User: A proline sits in a loop at the binding site of my target, the DUF7079 domain-containing protein from Erythrobacteraceae. How does my minibinder meet it?

Target sequence: MLTEAEIDARLPVWTALSDLFLDTELSDAAYRQIASVLRGSGFTPDELRGILEQEVAPAFAANLFSPAGDWAGWTPDSVREVVTASLDRGALCSLSARISRRLLRDHLRTEWLRISPLLEQASGAEPRS

Starting binder: SLFEEYRRERRRLKREYRELRERLEREGVPKRIQNFILRLFEFLFHIFQIIFAILLDEEERRQ

The predicted pose of the binder on its target:
Amino acid sequence: MLTEAEIDARLPVWTALSDLFLDTELSDAAYRQIASVLRGSGFTPDELRGILEQEVAPAFAANLFSPAGDWAGWTPDSVREVVTASLDRGALCSLSARISRRLLRDHLRTEWLRISPLLEQASGAEPRS
Amino acid sequence: SLFEEYRRERRRLKREYRELRERLEREGVPKRIQNFILRLFEFLFHIFQIIFAILLDEEERRQ
């Protein structure tokens, strides 16, 4: 179980990453904004990938794979509730999981390829000349 | 790419679902009939996703 302090540290990260599960094509500026939040989080890129895959995706994948999900975005309070409930429940409902897992894997790979270079760019004050 | 085609079609189908649901409610269609129509759409939506998952698996196996 995560403590309140651990949740508070993750909440900006969870909220930013939840945007990757909106059913809309994100602009380049949206990806840069997400990356900006992630860079300020204090988590390493490997930790952020883990948070995306293990904490955010289980909570929000249904928005991608159900036609009923049509969210403009989630507030931090909503994200806290959904992610903590998902963590308490575990990864249940794994029936049609093979299909969902394949599509989720490709989704996460695609989104991480968009995000991860932006995490590296900000860390360098100046590229090598 | 095939996955980007999937994402584009997924977004289109979800938009159509939302519009259909809103129209059915606006026109006062009985809830039983609304539910039947929306469940049929959901079934077809899942079939659409199964087809793309198979195609993506085939694409990866060829590499």

Reply: All structures and binding outcomes here are computed, not measured. The proline is the target's Pro67, and both binder helices touch it. Helix 1 also reaches the target's acidic loop from Asp23 to Glu25, while helix 2 runs past its Phe65, Ile99, Leu103 and Arg102.

User: How does p.Arg10Leu + p.Gln49Glu + p.Leu56Phe alter the interaction?

Reply: The predicted interaction is greatly diminished, with no reliable pose. In the starting binder, Arg10 forms a salt bridge with target Asp23, Gln49 hydrogen-bonds to the backbone of target Phe65, and Leu56's backbone bonds to target Arg102. Losing the bridge or placing a charge beside Phe65 could hurt, but the edits cannot be separated.

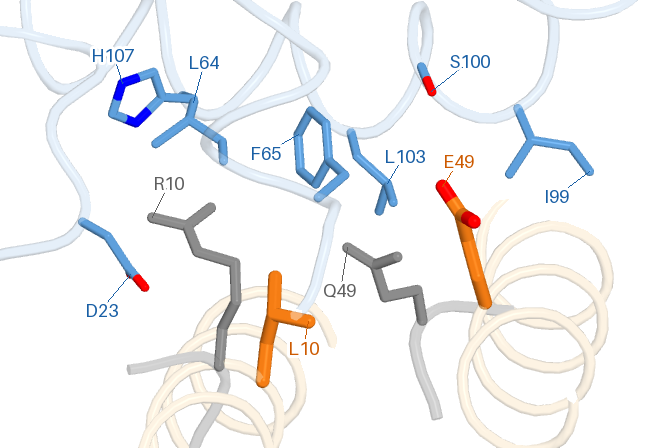
The p.Gln49Glu and p.Arg10Leu edits near target Asp23, Phe65 and Leu103, with old side chains gray, new ones orange and target residues blue. Dashes in these pictures mark polar contacts in a single prediction; only those that persist from model to model count as bonds in the text.

User: What would you anticipate from p.Tyr17Ile?

Reply: Essentially no change in predicted binding. Tyr17, on helix 1, rests against target Pro67 and Ala68, while isoleucine reaches only the proline. The ring and its Ala68 contact seem dispensable. The starting binder remains the working design.

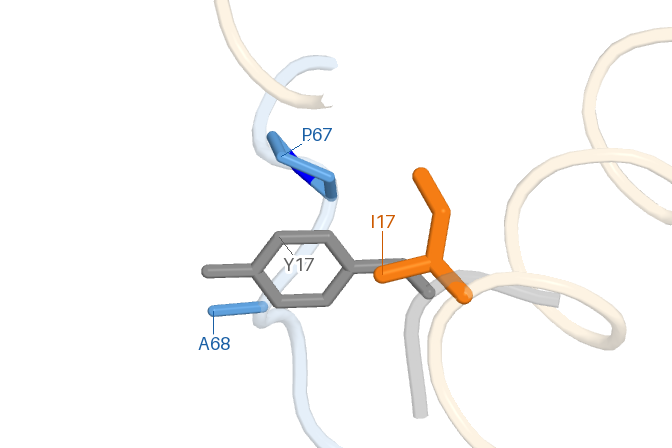
The p.Tyr17Ile edit beside target Pro67 and Ala68.

User: What happens to affinity with p.Gln49His?

Reply: Predicted affinity rises. Histidine keeps this helix 2 position against target Phe65 and Leu103 but gives up glutamine's backbone hydrogen bond, and binder Arg11 slips off target Thr24. Those losses don't explain the gain, though they suggest the bond is not essential. The working design now carries His49.

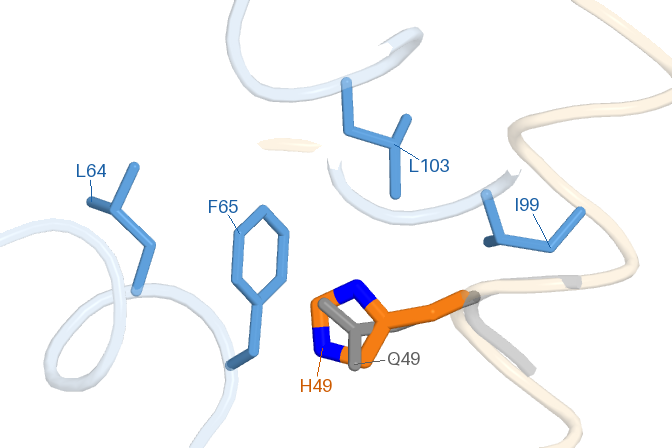
The p.Gln49His edit beside target Phe65 and Leu103.

User: Can p.Arg7Gln + p.Arg11Tyr + p.Lys14Tyr out-bind the working design?

Reply: Yes, it is predicted to. Along helix 1, Arg7, Arg11 and Lys14 give up salt bridges to target Glu111, Glu25 and Asp23, respectively. Gln7 only grazes the target, but Tyr11 lies against its Thr24 and Glu25. Tyr14 hydrogen-bonds to target Asp23 and the Leu64 backbone while leaning on Pro67, and binder Arg18 gains a bond to Asp23's backbone.

Tyrosine offers both a flat face and a hydroxyl, which may suit these partly polar loops. No single edit can take the credit, and all three are kept.

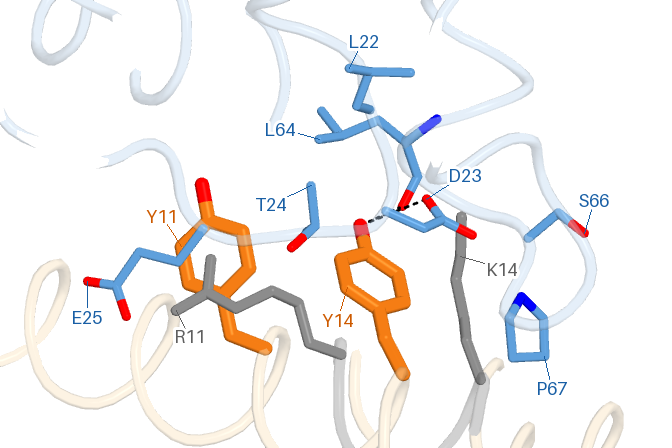
The p.Lys14Tyr and p.Arg11Tyr edits by target Asp23, Thr24, Glu25 and Pro67.

User: Is p.Gln7Gly + p.Arg18Val + p.Glu60Tyr a weaker or stronger partner?

Reply: Much weaker, the prediction suggests, and its placement is uncertain. Valine cannot reproduce Arg18's bond to the backbone of target Asp23, and tyrosine lacks the charge that pairs Glu60 with target Arg102 and Arg105. Glycine may also loosen helix 1.

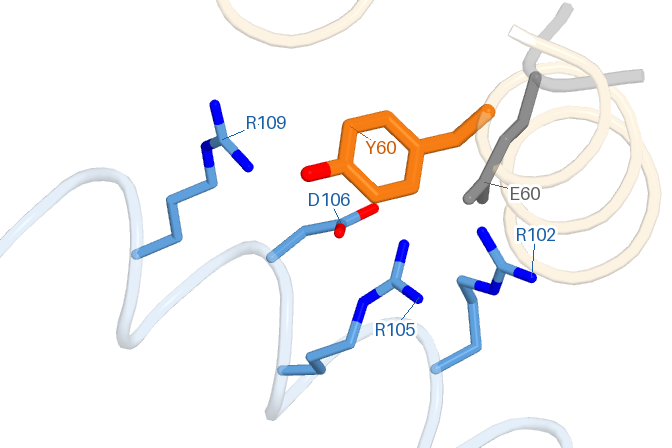
The p.Glu60Tyr edit, laid onto the earlier pose, near target Arg102 and Arg105.

User: How does p.Tyr11Leu + p.Tyr17Phe + p.Phe45Leu change the interaction?

Reply: It is expected to be far weaker, and no trustworthy pose emerges. The mutant removes the ring lying on target Thr24 and Glu25, and the helix 2 ring covering target Phe65, Ser66 and Pro67. Since position 17 tolerates isoleucine, those two leucines are the likelier causes.

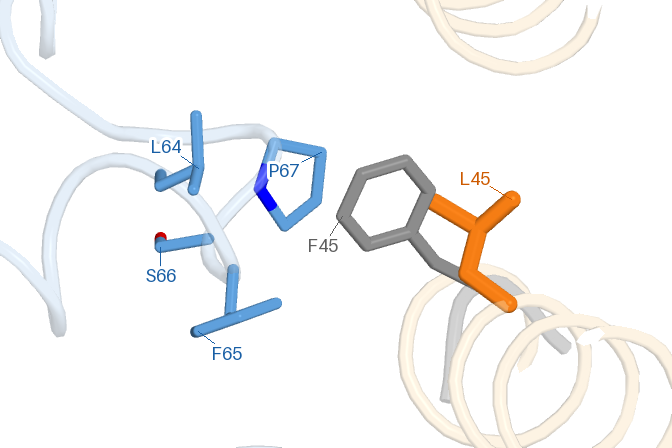
The p.Phe45Leu edit, laid onto the earlier pose, against target Phe65, Ser66 and Pro67.

User: What would you expect from p.Tyr11Trp + p.Tyr14Trp + p.Phe45Trp?

Reply: A steep decline in predicted binding, without a dependable pose. All three original rings lie against the target's loops, with Tyr14 and Phe45 sharing target Pro67. Tryptophans may crowd that space, and Tyr14's hydroxyl is lost too.

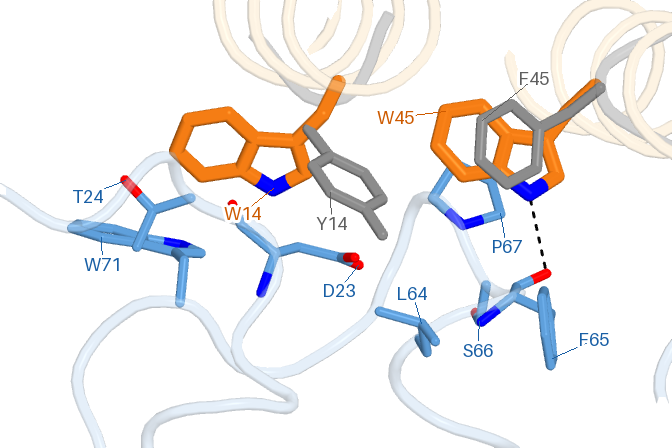
The p.Tyr14Trp and p.Phe45Trp edits around target Asp23, Phe65 and Pro67.

User: Where does affinity go with p.Tyr14Leu + p.Phe41Trp + p.Phe45Tyr?

Reply: Computed affinity falls sharply. Leu14 still touches target Asp23 and Pro67 but loses tyrosine's hydrogen bonds. Trp41 meets Pro67 as phenylalanine does, and Tyr45 keeps its packing while adding a bond to the backbone of target Leu64. Binder Gln7 and Arg10 gain polar contacts as well, so extra bonds alone do not ensure a better prediction.

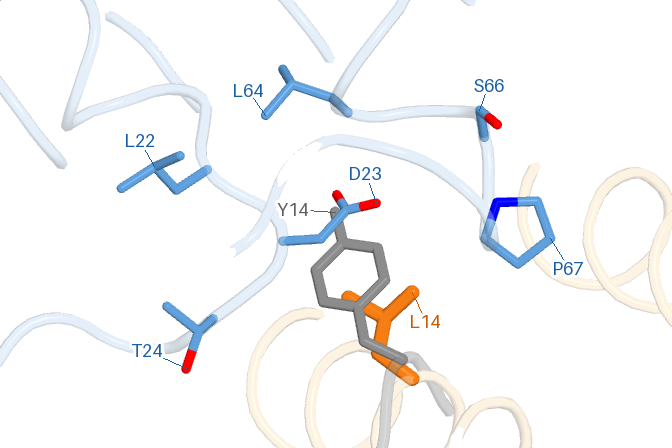
The p.Tyr14Leu edit near target Asp23, Leu64 and Pro67.

User: Can p.Phe41Trp alone out-bind the working design?

Reply: No, it is predicted to fall far short. Phe41, on helix 2, touches target Pro67, whereas tryptophan here finds no lasting contact. Despite some new contacts on helix 1, binder Tyr14 loses its bond to target Asp23, Glu42 leaves Pro67, and Phe45 leaves target Phe65. The larger ring seems to unsettle its neighbors, which could also account for the previous mutant's decline.

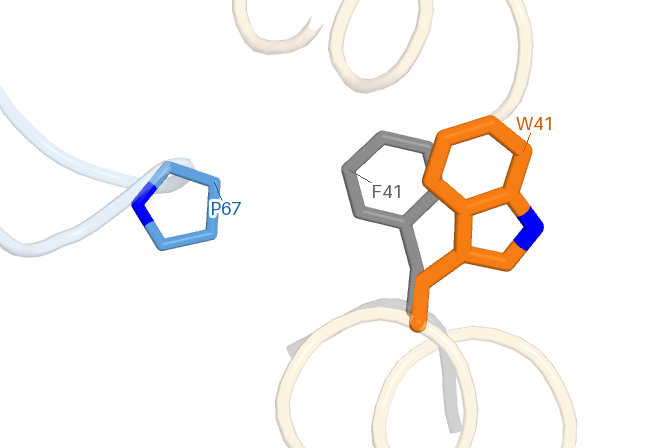
The p.Phe41Trp edit with target Pro67.

User: Does p.Arg10Met + p.Tyr17Met + p.Arg18Tyr make a weaker or stronger partner?

Reply: A far weaker one by prediction, with no convincing pose. In the working design, Arg10 touches target Leu64, Tyr17 meets Pro67 and Ala68, and Arg18 lies on target Trp71 while bonding to Asp23's backbone. Removing two positive charges near an acidic loop may be the problem.

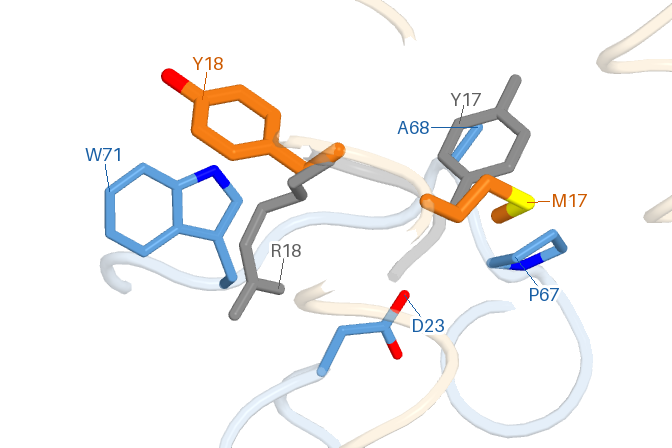
The p.Arg18Tyr and p.Tyr17Met edits, laid onto the earlier pose, near target Asp23, Pro67 and Trp71.

User: What does p.Leu56Gly do to the interaction?

Reply: The modelled interaction is greatly diminished. Leu56 only brushes target Arg102, Leu103 and Asp106. Glycine makes a backbone hydrogen bond to Arg102, but binder Ile50 loses target Ile99. Leucine favors a helix far more than glycine does, so its value may lie in steadying helix 2.

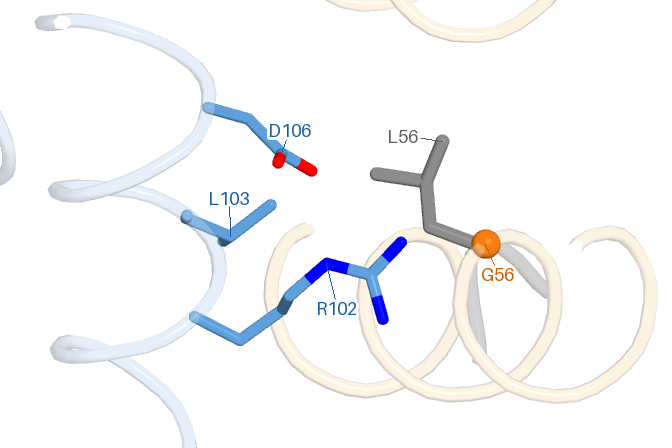
The p.Leu56Gly edit by target Arg102, Leu103 and Asp106.

User: If I try p.Tyr6Trp, what should I anticipate?

Reply: A large predicted decline, and the binder can no longer be placed reliably. Tyr6, early in helix 1, sits against target Leu103. Tryptophan is also aromatic, so its greater bulk or the missing hydroxyl is a plausible cause.

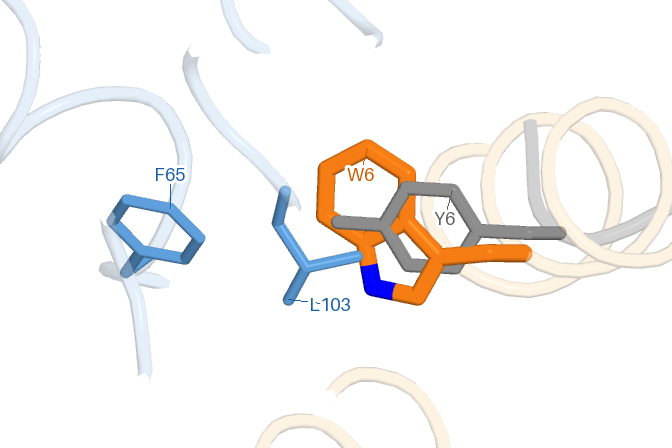
The p.Tyr6Trp edit near target Phe65 and Leu103.

User: What happens to affinity with p.Tyr11Arg + p.Tyr14Lys + p.His49Asn?

Reply: Predicted affinity drops steeply. Lys14 restores the salt bridge to target Asp23 and the bonds to the Asn63 and Ser66 backbones, but loses the one to Leu64. Arg11 misses target Thr24, Asn49 keeps target Leu103 but not Phe65, and binder Arg18 loses its bond to Asp23. This fits a preference for the tyrosines, although the asparagine clouds the comparison.

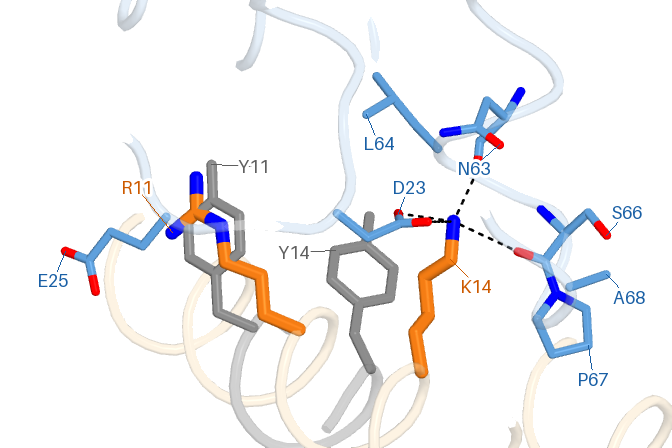
The p.Tyr14Lys and p.Tyr11Arg edits near target Asp23, Glu25 and Pro67.

User: Can p.Tyr6Val + p.Glu42Ile + p.Leu56Asn beat the working design?

Reply: No, its computed binding falls well short, and the pose is unresolved. Valine shortens the side chain resting on target Leu103, and isoleucine puts a branched one beside target Pro67. Valine and asparagine are also poor helix formers, so both packing and fold could suffer.

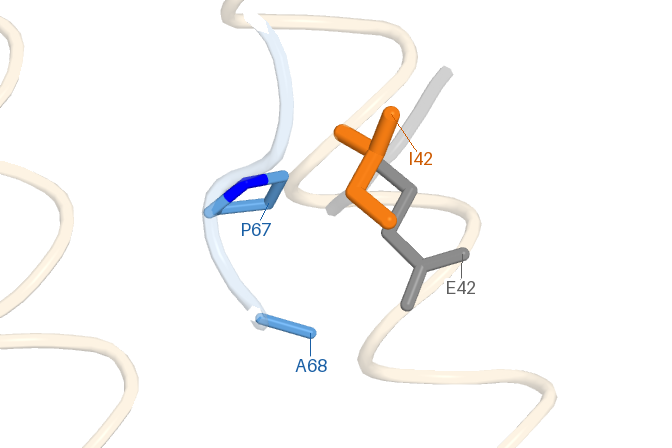
The p.Glu42Ile edit, laid onto the earlier pose, beside target Pro67 and Ala68.

User: Is p.Tyr14Leu + p.Tyr17Met + p.Asp57Tyr weaker or stronger?

Reply: Much weaker, it appears from the prediction. Leu14 again touches the target without hydrogen bonding, and Met17 keeps target Pro67 but not Ala68. Tyr57 gives up aspartate's salt bridge to target Arg102 and finds no stable replacement. Binder Arg10 gains a bridge to target Asp23 as Arg18 loses its bond there. Polar losses on both helices probably outweigh the gains.

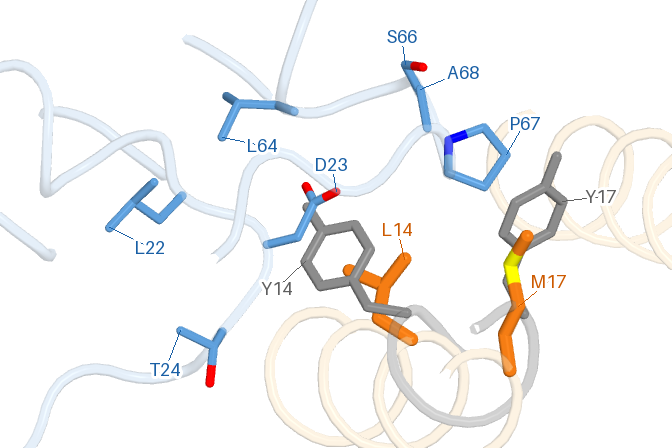
The p.Tyr14Leu and p.Tyr17Met edits around target Asp23, Pro67 and Ala68.

User: How is the interaction altered by p.Tyr11Arg + p.His49Gln + p.Ala53Val?

Reply: It is predicted to weaken greatly, leaving no credible pose. Two edits restore starting residues, removing the rings against target Thr24 and Phe65. Ala53 nestles against target Ile99 and Leu103, where valine may be too bulky, though its share of the loss is unknown.

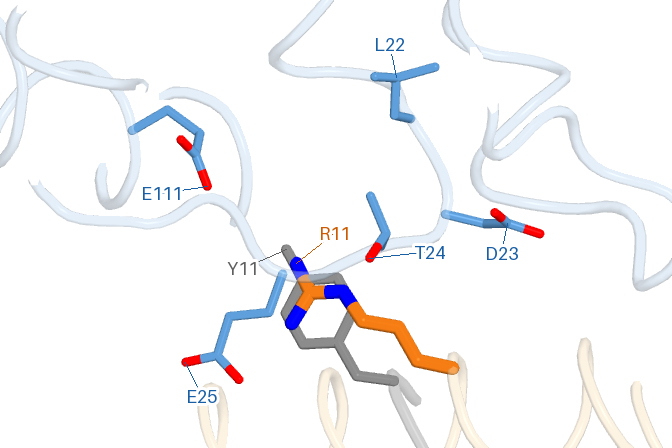
The p.Tyr11Arg edit near target Asp23, Thr24 and Glu25.

User: What outcome would you expect for p.Phe3Tyr + p.Tyr17His + p.His49Phe?

Reply: A major decline in modelled binding, with the arrangement left in doubt. Phe3 lies on target Asp106, His107 and Thr110, where an added hydroxyl may not fit. Histidine brings ring nitrogens next to target Pro67, and Phe49 needs more room beside target Phe65 and Leu103. Any of these could contribute.

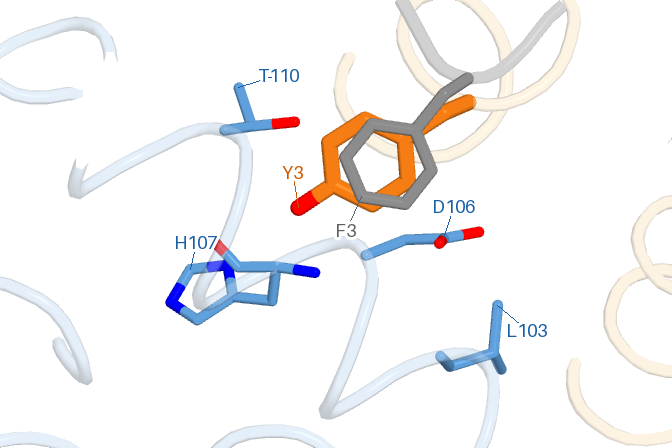
The p.Phe3Tyr edit against target Asp106, His107 and Thr110.

User: How does affinity respond to p.Glu42Ala + p.His46Lys + p.His49Asn?

Reply: Predicted affinity rises. Ala42 touches target Pro67 as glutamate does, and neither residue at position 46 holds a contact. Asn49 keeps target Leu103 but leaves Phe65, while binder Gln7 gains a hydrogen bond to target Glu111.

These contacts only partly explain the gain. Alanine may steady helix 2, and a more positive binder may suit the target's acidic loop, but neither effect is isolated. Asn49's presence here also points to the lost tyrosines as the cause when it accompanies p.Tyr11Arg + p.Tyr14Lys. All three edits join the working design.

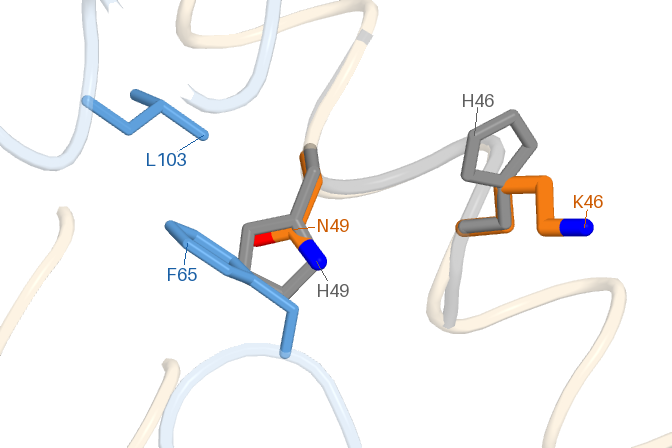
The p.His49Asn and p.His46Lys edits, with target Phe65 and Leu103.

User: Which design is best overall?

Reply: That latest mutant, which has a confidently modelled interface and is predicted to bind far better than the start. Relative to the start, it carries p.Arg7Gln + p.Arg11Tyr + p.Lys14Tyr + p.Glu42Ala + p.His46Lys + p.Gln49Asn.

Final binder: SLFEEYQRERYRLYREYRELRERLEREGVPKRIQNFILRLFAFLFKIFNIIFAILLDEEERRQ

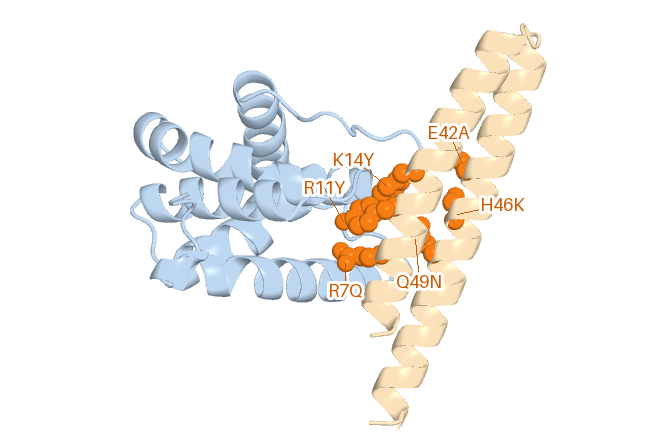
The final complex, with the target pale blue, the binder pale orange and side chains that differ from the start as orange spheres.

User: What does this target want from a binder?

Reply: The predictions favor moderately sized rings around target Pro67, from binder Tyr14, Phe41 and Phe45, with some freedom at position 17. At the target's acidic loop they favor Tyr11 for packing and Tyr14 and Arg18 for hydrogen bonds.

Along the target's helices, the favored design places Tyr6, Asn49, Ile50 and small Ala53 on the hydrophobic patch of Ile99 and Leu103. Binder Phe3 covers target His107 and Thr110, polar Gln7 bonds to His107, Glu111 and Arg114, and acidic Asp57 and Glu60 meet target Arg102, with Glu60 also reaching Arg105.

The clearest things to avoid are tryptophan at binder positions 6 and 41 and glycine at 56, each predicted to be very costly alone. The predictions also discourage removing the tyrosines at 11 and 14, the arginines at 10 and 18, or the acids at 57 and 60, although that evidence comes only from combined edits.